# Side-chain edits in a minibinder against Malassezia NatE

The target is the N-terminal methionine N(alpha)-acetyltransferase NatE from Malassezia: MPTAPPASYEARVKTDTHAPVRRAITARSVVSIADITRNNINQVRKLNEVLLPVTYSQDVYDKVLEEDTNPICKLGLFNDIPVGTICCRLEEGSDKTTWKVYIMTLAVLPTYRCLGVASALLQHILDVAGPSKTFAGRKIECVYLHVQTTNVVARMLYEKFGFELVETLDHYYQSISPASAWVLCKK

The starting binder has 65 residues: QLPGEFSPEQIAELERLEEKLRESNQANGAETSVVNDKDYDAFLKLLQSFPPFEEALKKSAQFDQ

Here is the predicted structure of the unmutated complex.
Amino acid sequence: MPTAPPASYEARVKTDTHAPVRRAITARSVVSIADITRNNINQVRKLNEVLLPVTYSQDVYDKVLEEDTNPICKLGLFNDIPVGTICCRLEEGSDKTTWKVYIMTLAVLPTYRCLGVASALLQHILDVAGPSKTFAGRKIECVYLHVQTTNVVARMLYEKFGFELVETLDHYYQSISPASAWVLCKK
Amino acid sequence: QLPGEFSPEQIAELERLEEKLRESNQANGAETSVVNDKDYDAFLKLLQSFPPFEEALKKSAQFDQ
Repeated sequence: MPTAPPASYEARVKTDTHAPVRRAITARSVVSIADITRNNINQVRKLNEVLLPVTYSQDVYDKVLEEDTNPICKLGLFNDIPVGTICCRLEEGSDKTTWKVYIMTLAVLPTYRCLGVASALLQHILDVAGPSKTFAGRKIECVYLHVQTTNVVARMLYEKFGFELVETLDHYYQSISPASAWVLCKK
Repeated sequence: QLPGEFSPEQIAELERLEEKLRESNQANGAETSVVNDKDYDAFLKLLQSFPPFEEALKKSAQFDQ
């Protein structure tokens, strides 16, 4: 039984010479970022349903469309096809003068990985609401997330962008295995 | 040889669906990328039918509880 190779695919995002999922060399490799709207939120829902082992409630998607949250939730497009998404939320900082940005999800269809989509999504969030930026009326104290302790591919991506491991939690995920999580943070 | 390489037939079918999705796209940027729901379902279903996809799916997404 062949093992899943996607971790090694994503770990090699540093160059465009490895493991391309496309054979059409004449296609332009255009990565773009789109707002999530009432008209395309269904694509976000369908992507999350395919890509994630957890199911989010309608409240999560309602929040994606709210004014303070919407600018930190995006669709990633490859040649105009929705292939990935990043969704974040705001949390109170250490005091009431700052925000923390929490990245809830970052996922790209495996077929379209290692084409720069995940990096473009993450860079966009950091440009808009990264550490020390002003967003939604406050300075951003940090950006952070949880990732399963087996997800080396995601951890390597975040470390490339300056995130650091700040904690390992033994029992973060309740319904999936492993239940343990790394907490990655960029200040 | 990297695991998960597509056959020429799989590539052709994927490219056909990609083109169909682009034809249904109503906006570039300002209006959002809205694609036909049934075509998008078919696109996602095709991708999920490739054995390397299912194995890849299990290990790469980052998500909250």

The site has two parts. The binder's helices cover a largely hydrophobic target surface (V50, I81, P82, L109, P110, Y112), edged by target K46. The binder's C-terminal strand and tail reach into a cleft lined by target Y56, Y102, M104, L106 and Y173.

All structures here are computed, so every binding effect is a prediction rather than a measurement. Each variant is built on and compared with the current lead, initially the starting binder.

## Variant 1: E18D, S33E, F63A

The binder is altered by E18D, S33E and F63A, and its predicted grip loosens sharply. Binder F63 sits among target L52, P53, V54, Q148, Y173 and I176, whereas alanine reaches only L52. Emptying that pocket is the likeliest cause, though the shorter D18 also loses the hydrogen bond to target Y112, and E33 leaves target L77.

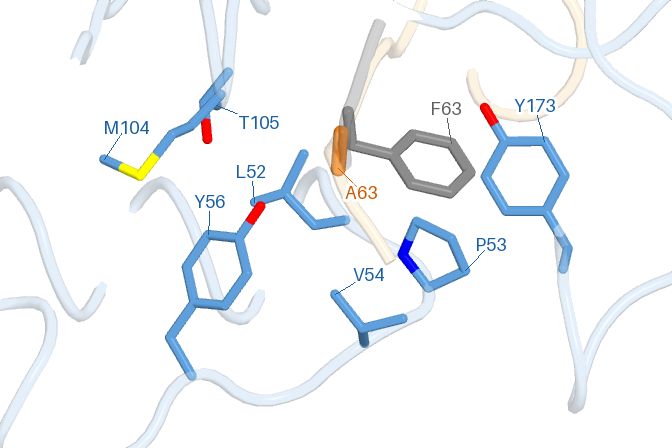
F63A near target L52, V54 and Y173, with the old side chain gray, the new one orange and target residues blue. In every panel, a dashed line is a polar contact in that particular model; the discussion ignores those that don't recur across predictions.

## Variant 2: L44Y, S60Y

Basically, L44Y with S60Y pushes predicted binding downward. In binder helix 2, Y44 still meets target V50 and L109 but loses K46. In helix 3, Y60 replaces serine's hydrogen bond to target R113 with packing against R113 and V153. Either ring may be too bulky.

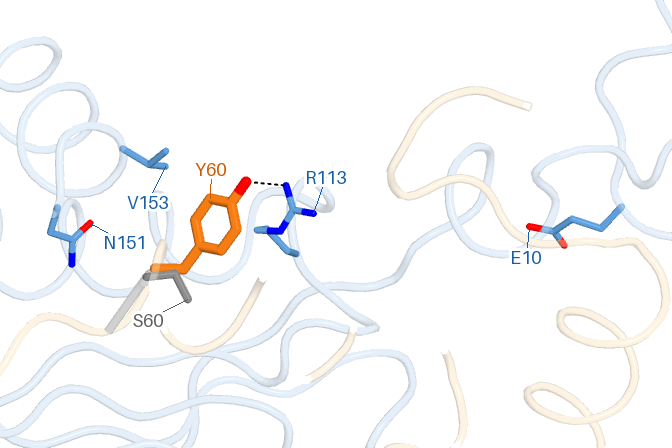
S60Y beside target R113, N151 and V153.

## Variant 3: E18D, S60N

If we introduce E18D and S60N, we can expect looser binding. D18 rests on target I81 without bonding to Y112, and N60 lies against target R113 and V153 without serine's hydrogen bond. Both edits preserve polarity, but apparently not the geometry those bonds need.

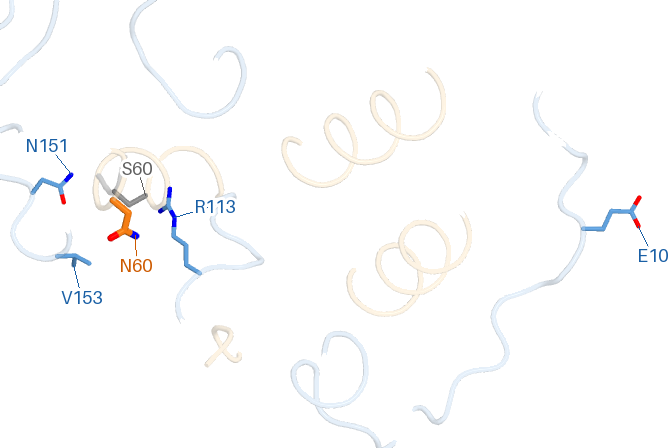
S60N beside target R113, N151 and V153.

## Variant 4: F6P, D37E, D64V

The model says F6P, D37E and D64V together strengthen the interface. In the tail, V64 gives up aspartate's salt bridge to target R89 and its hydrogen bonds, and packs against target Y56 and M104. Partly burying a charge may cost more than those bonds repay, though no edit is isolated. Binder E37 keeps the salt bridge to target K46, while P6 loses target T111. All three edits carry forward.

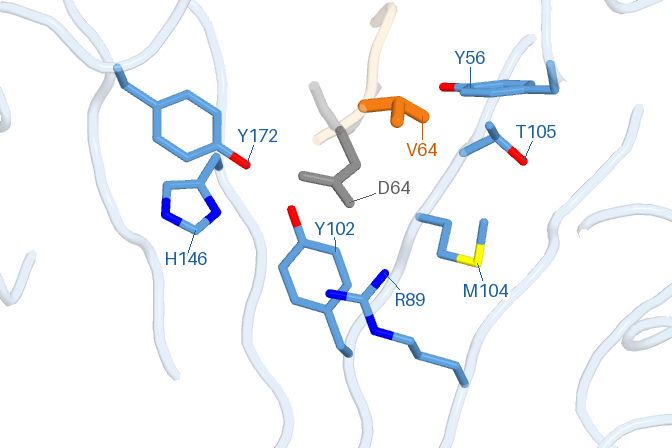
D64V among target Y56, R89, Y102 and M104.

## Variant 5: Y40R, Q65Y

It seems that the Y40R, Q65Y variant binds far less strongly than the current lead in the model. It cannot be placed reliably, so its contacts are unknown. Binder Y40 had nestled against target Q43, K46, L47 and P82, where a flexible cation near K46 plausibly fits badly. Changing Q65, whose backbone bonded to target Y172, may also contribute.

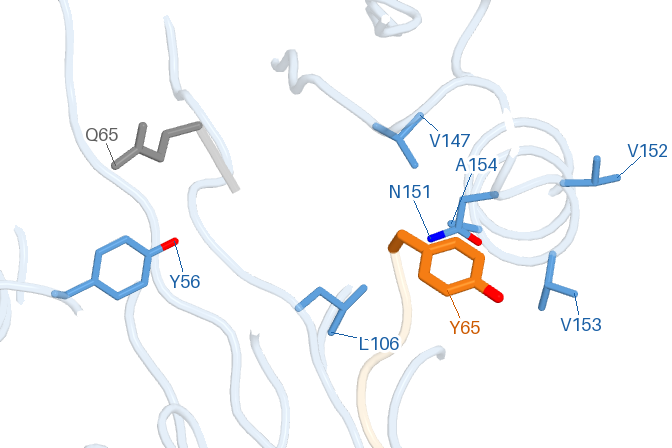
Q65Y, with the variant laid onto the earlier pose, near target Y56, L106 and N151.

## Variant 6: E15D, E18D, F53H

Re: E15D, E18D and F53H, the prediction is looser binding. Binder F53 covers target V50 and P110, while the more polar histidine finds no lasting partner. D18 again drops the bond to target Y112. Both losses probably matter more than position 15, which only grazes the target either way.

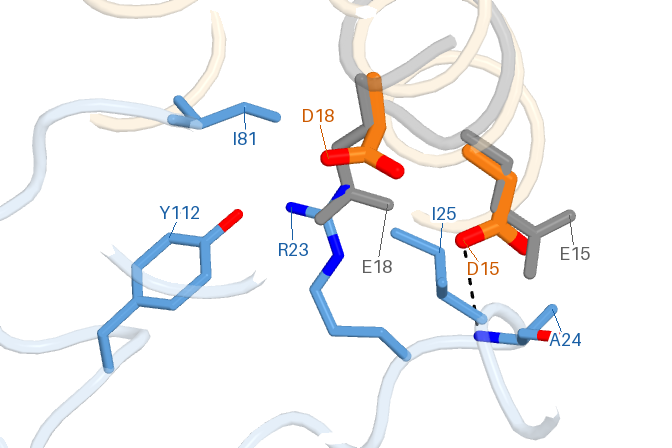
E18D and E15D near target R23, I25, I81 and Y112.

## Variant 7: F50L, V64Y, Q65W

The binder takes on F50L, V64Y and Q65W, and its predicted grip stays about the same. The pose moves, however. Y64 loses valine's packing, W65 settles on target S8, Y9 and E10, and L50 loses a glancing touch on target T111. This therefore says little about whether large rings fit the original cleft. The edits are not kept.

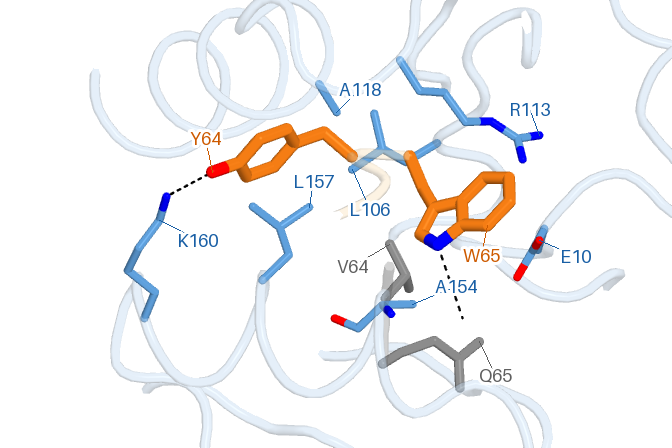
V64Y and Q65W, with the old binder laid onto the new pose, near target E10, L106 and R113.

## Variant 8: N25Q, S33E, F53I

Basically, N25Q, S33E and F53I push computed binding downward. Q25 keeps the bond to the target D80 backbone, and E33 trades target L77 for A34. I53 holds target P110 but misses V50, suggesting that a hydrophobic residue here also needs phenylalanine's reach.

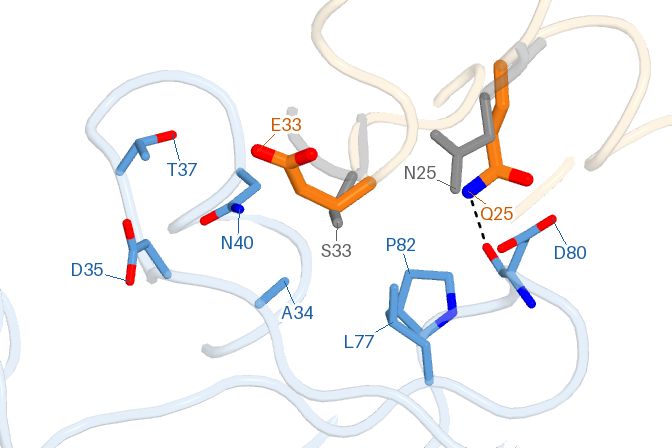
S33E and N25Q near target A34, L77 and D80.

## Variant 9: S33G, A56G

If we introduce S33G and A56G, the expected result is steady binding. Binder S33 had engaged target Q43 and L77, and A56 target P110 and R113. The glycines merely brush these residues. New hydrogen bonds from binder E31 to target T37 and N39 may compensate. The current lead stays.

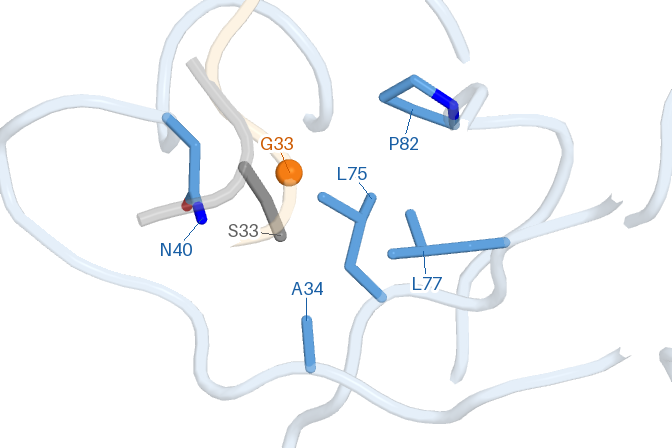
S33G near target N40, L75 and L77.

## Variant 10: Y40F, P52G

The model says Y40F with P52G strengthens the interface. F40 keeps the ring's packing against target Q43, K46, L47 and P82 while shedding the hydroxyl bond to the P82 backbone, so the ring seems to be what matters. Binder loop position 52 has no stable contact before or after, and the contacts alone don't explain the gain. Both edits carry forward.

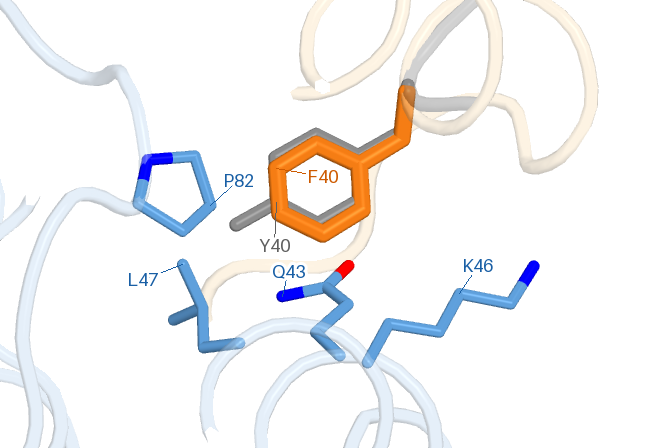
Y40F against target Q43, K46, L47 and P82.

## Variant 11: S60A, V64A

It seems that the S60A, V64A variant has stronger predicted binding than the current lead. A60 gives up the bond to target R113, but bonds backbone to backbone with target V108 and touches P110. A64 retains its backbone bonds and its packing against target Y102 and M104. Smaller side chains may let this stretch seat more closely, consistent with binder A61 now meeting target A107. Both edits carry forward.

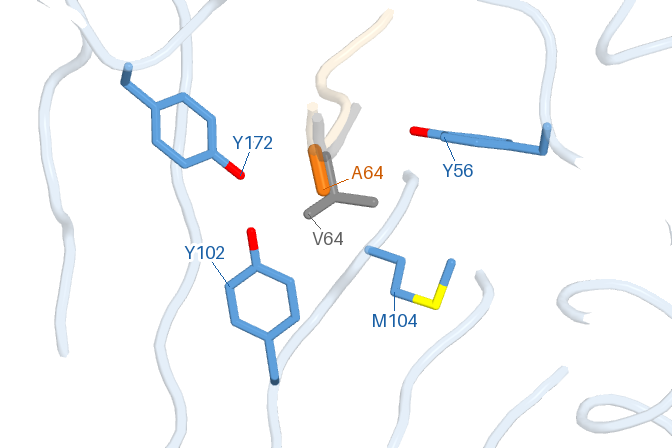
V64A among target Y56, Y102, M104 and Y172.

## Variant 12: L47Y, F50V

As for L47Y with F50V, modelled binding is much looser. Binder Y47 gains hydrogen bonding to target T111 but loses leucine's contact with target L109, and V50 has no steady partner. Farther along, binder A60, A61 and Q62 lose contacts, so the larger ring may disturb the strand's seating.

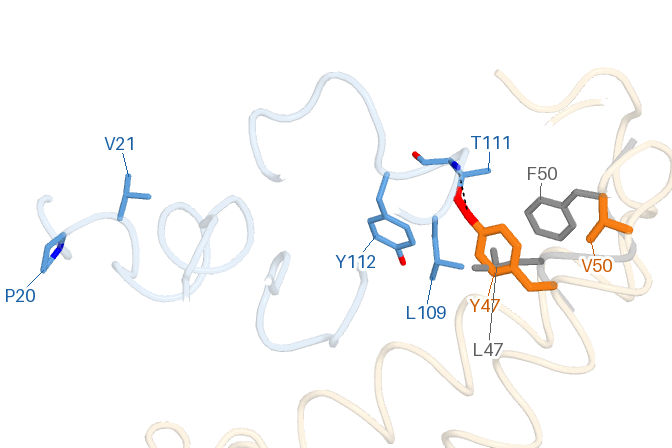
L47Y and F50V near target P20, L109, T111 and Y112.

## Variant 13: P6K, E15W, S33Q

The binder is altered by P6K, E15W and S33Q, which loosens its computed grip. Neither K6 nor W15 engages the target, and their predecessors did little there. Q33 swaps target L77 for A34, while binder A60 and A61 lose packing on target P110 and A107. The responsible edit is unclear.

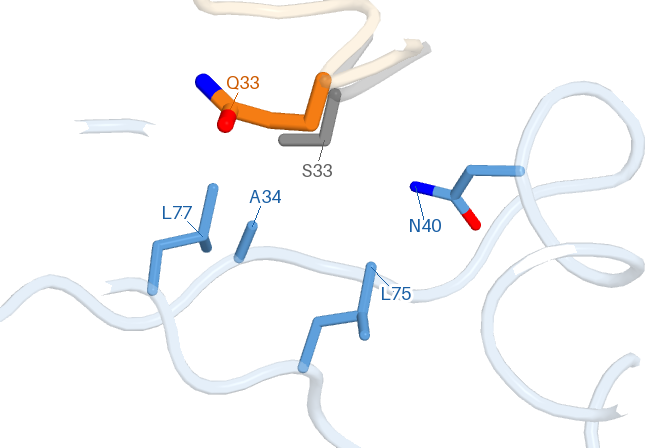
S33Q near target A34, N40 and L77.

## Variant 14: E18F, R22K

Basically, E18F with R22K sends predicted binding downward. F18 lies against target F78, N79, I81 and Y112, and K22 turns a light touch on target I81 into packing. That apparently fails to replace glutamate's salt bridge to target R23 and hydrogen bond to Y112.

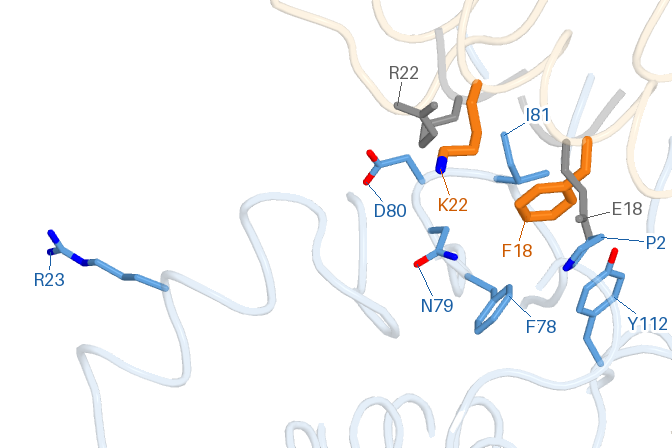
E18F and R22K near target R23, F78, I81 and Y112.

## Variant 15: T32R, F53S, K59E

If we introduce T32R, F53S and K59E, we can expect looser binding. R32 trades a backbone bond to target N40 for a salt bridge to target D80. However, S53 abandons target V50 and P110, and E59 comes off target V153. The lost packing probably outweighs the new charge pair.

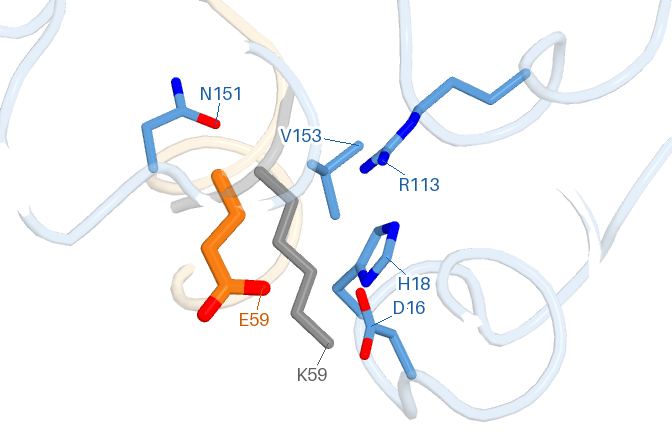
K59E near target H18, N151 and V153.

## Variant 16: E18N, F63K

The model says E18N with F63K weakens the interface. K63 makes none of phenylalanine's pocket contacts and the binder shifts, plausibly because a charge suits that hydrophobic pocket poorly. Neutral N18 still bonds to target Y112 but cannot form the salt bridge to R23.

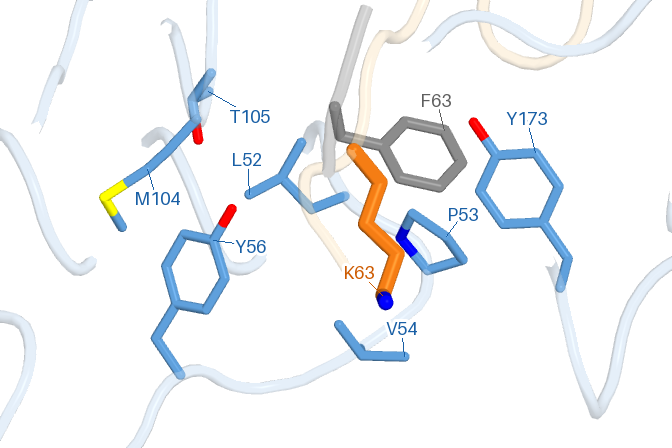
F63K near target L52, P53, V54 and Y173.

## Variant 17: V35H, A60Y

The V35H, A60Y variant seems, by prediction, to bind less strongly than the current lead. H35 loses valine's hold on target Q43 and P82. Y60 reaches target D16, R113 and V153 but forfeits the backbone bond to V108, again suggesting that bulk at binder position 60 prevents a close approach.

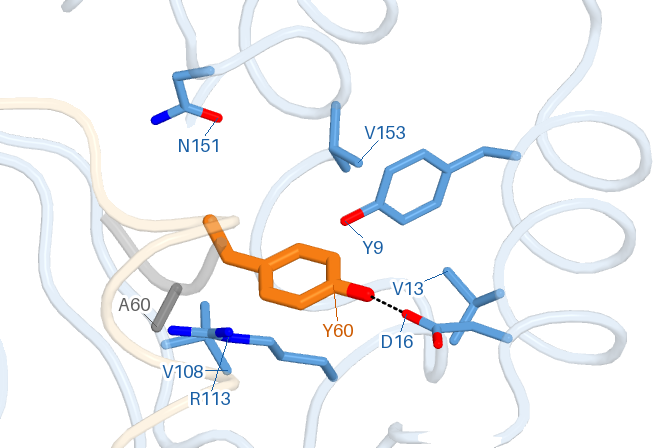
A60Y near target D16, V108, R113 and V153.

## Variant 18: S33G, A56G

Re: S33G and A56G on this later lead, predicted binding is about unchanged. G33 only skims target Q43 and L77, and G56 target P110, where the old residues made firmer contact. Those contacts look dispensable, although a new bond from binder N25 to target D80 may help. The edits are not kept.

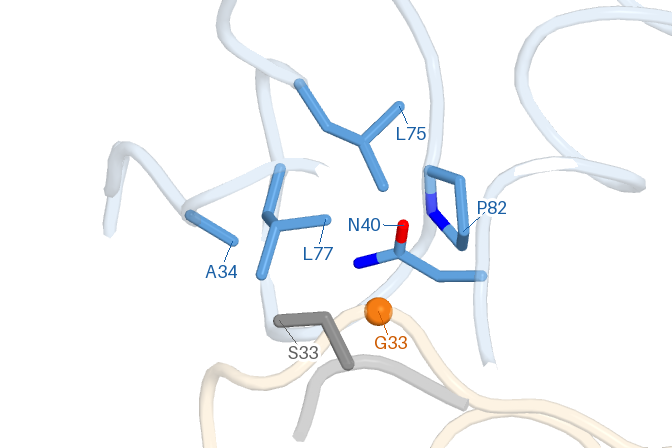
S33G beside target N40, L77 and P82.

## The resulting design

The best design overall carries F6P, D37E, Y40F, P52G, S60A and D64A (by way of valine), and is predicted to bind far better than the start: QLPGEPSPEQIAELERLEEKLRESNQANGAETSVVNEKDFDAFLKLLQSFPGFEEALKKAAQFAQ

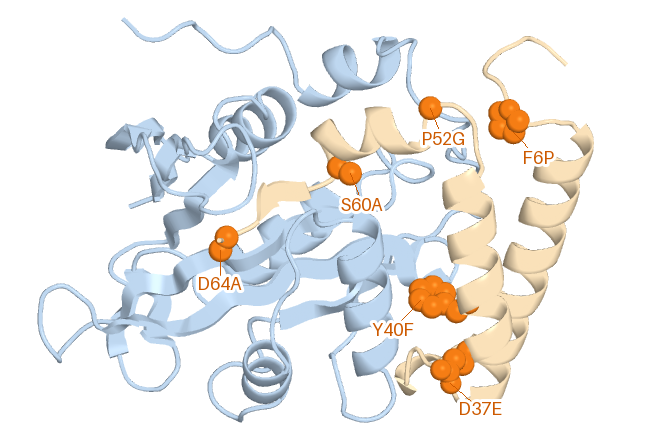
The final complex, with the target pale blue, the binder pale orange and side chains that differ from the start as orange spheres.

## What this target wants

Since edits always came in groups, these preferences are inferences. The predictions favor phenylalanine at three binder positions: 40 against target L47 and P82, 53 across target V50 and P110, and 63 in the pocket around target L52 and Y173. They also favor leucine at binder 44 and 47, and glutamate at 18, with the length and charge to engage target R23 and Y112.

Near the cleft, they favor alanine at binder 60 and 64, where the backbone does the hydrogen bonding. Binder Q62 bonds into the cleft, and acidic residues at 37 and 41 pair with target K46, although no variant tests whether these are required.

Avoid shrinking or charging the aromatic anchors, replacing binder E18, or adding bulk at binder 47 and 60. Binder 33 and 56 tolerate glycine, whereas every variant with a longer side chain at 33 is predicted to bind more weakly.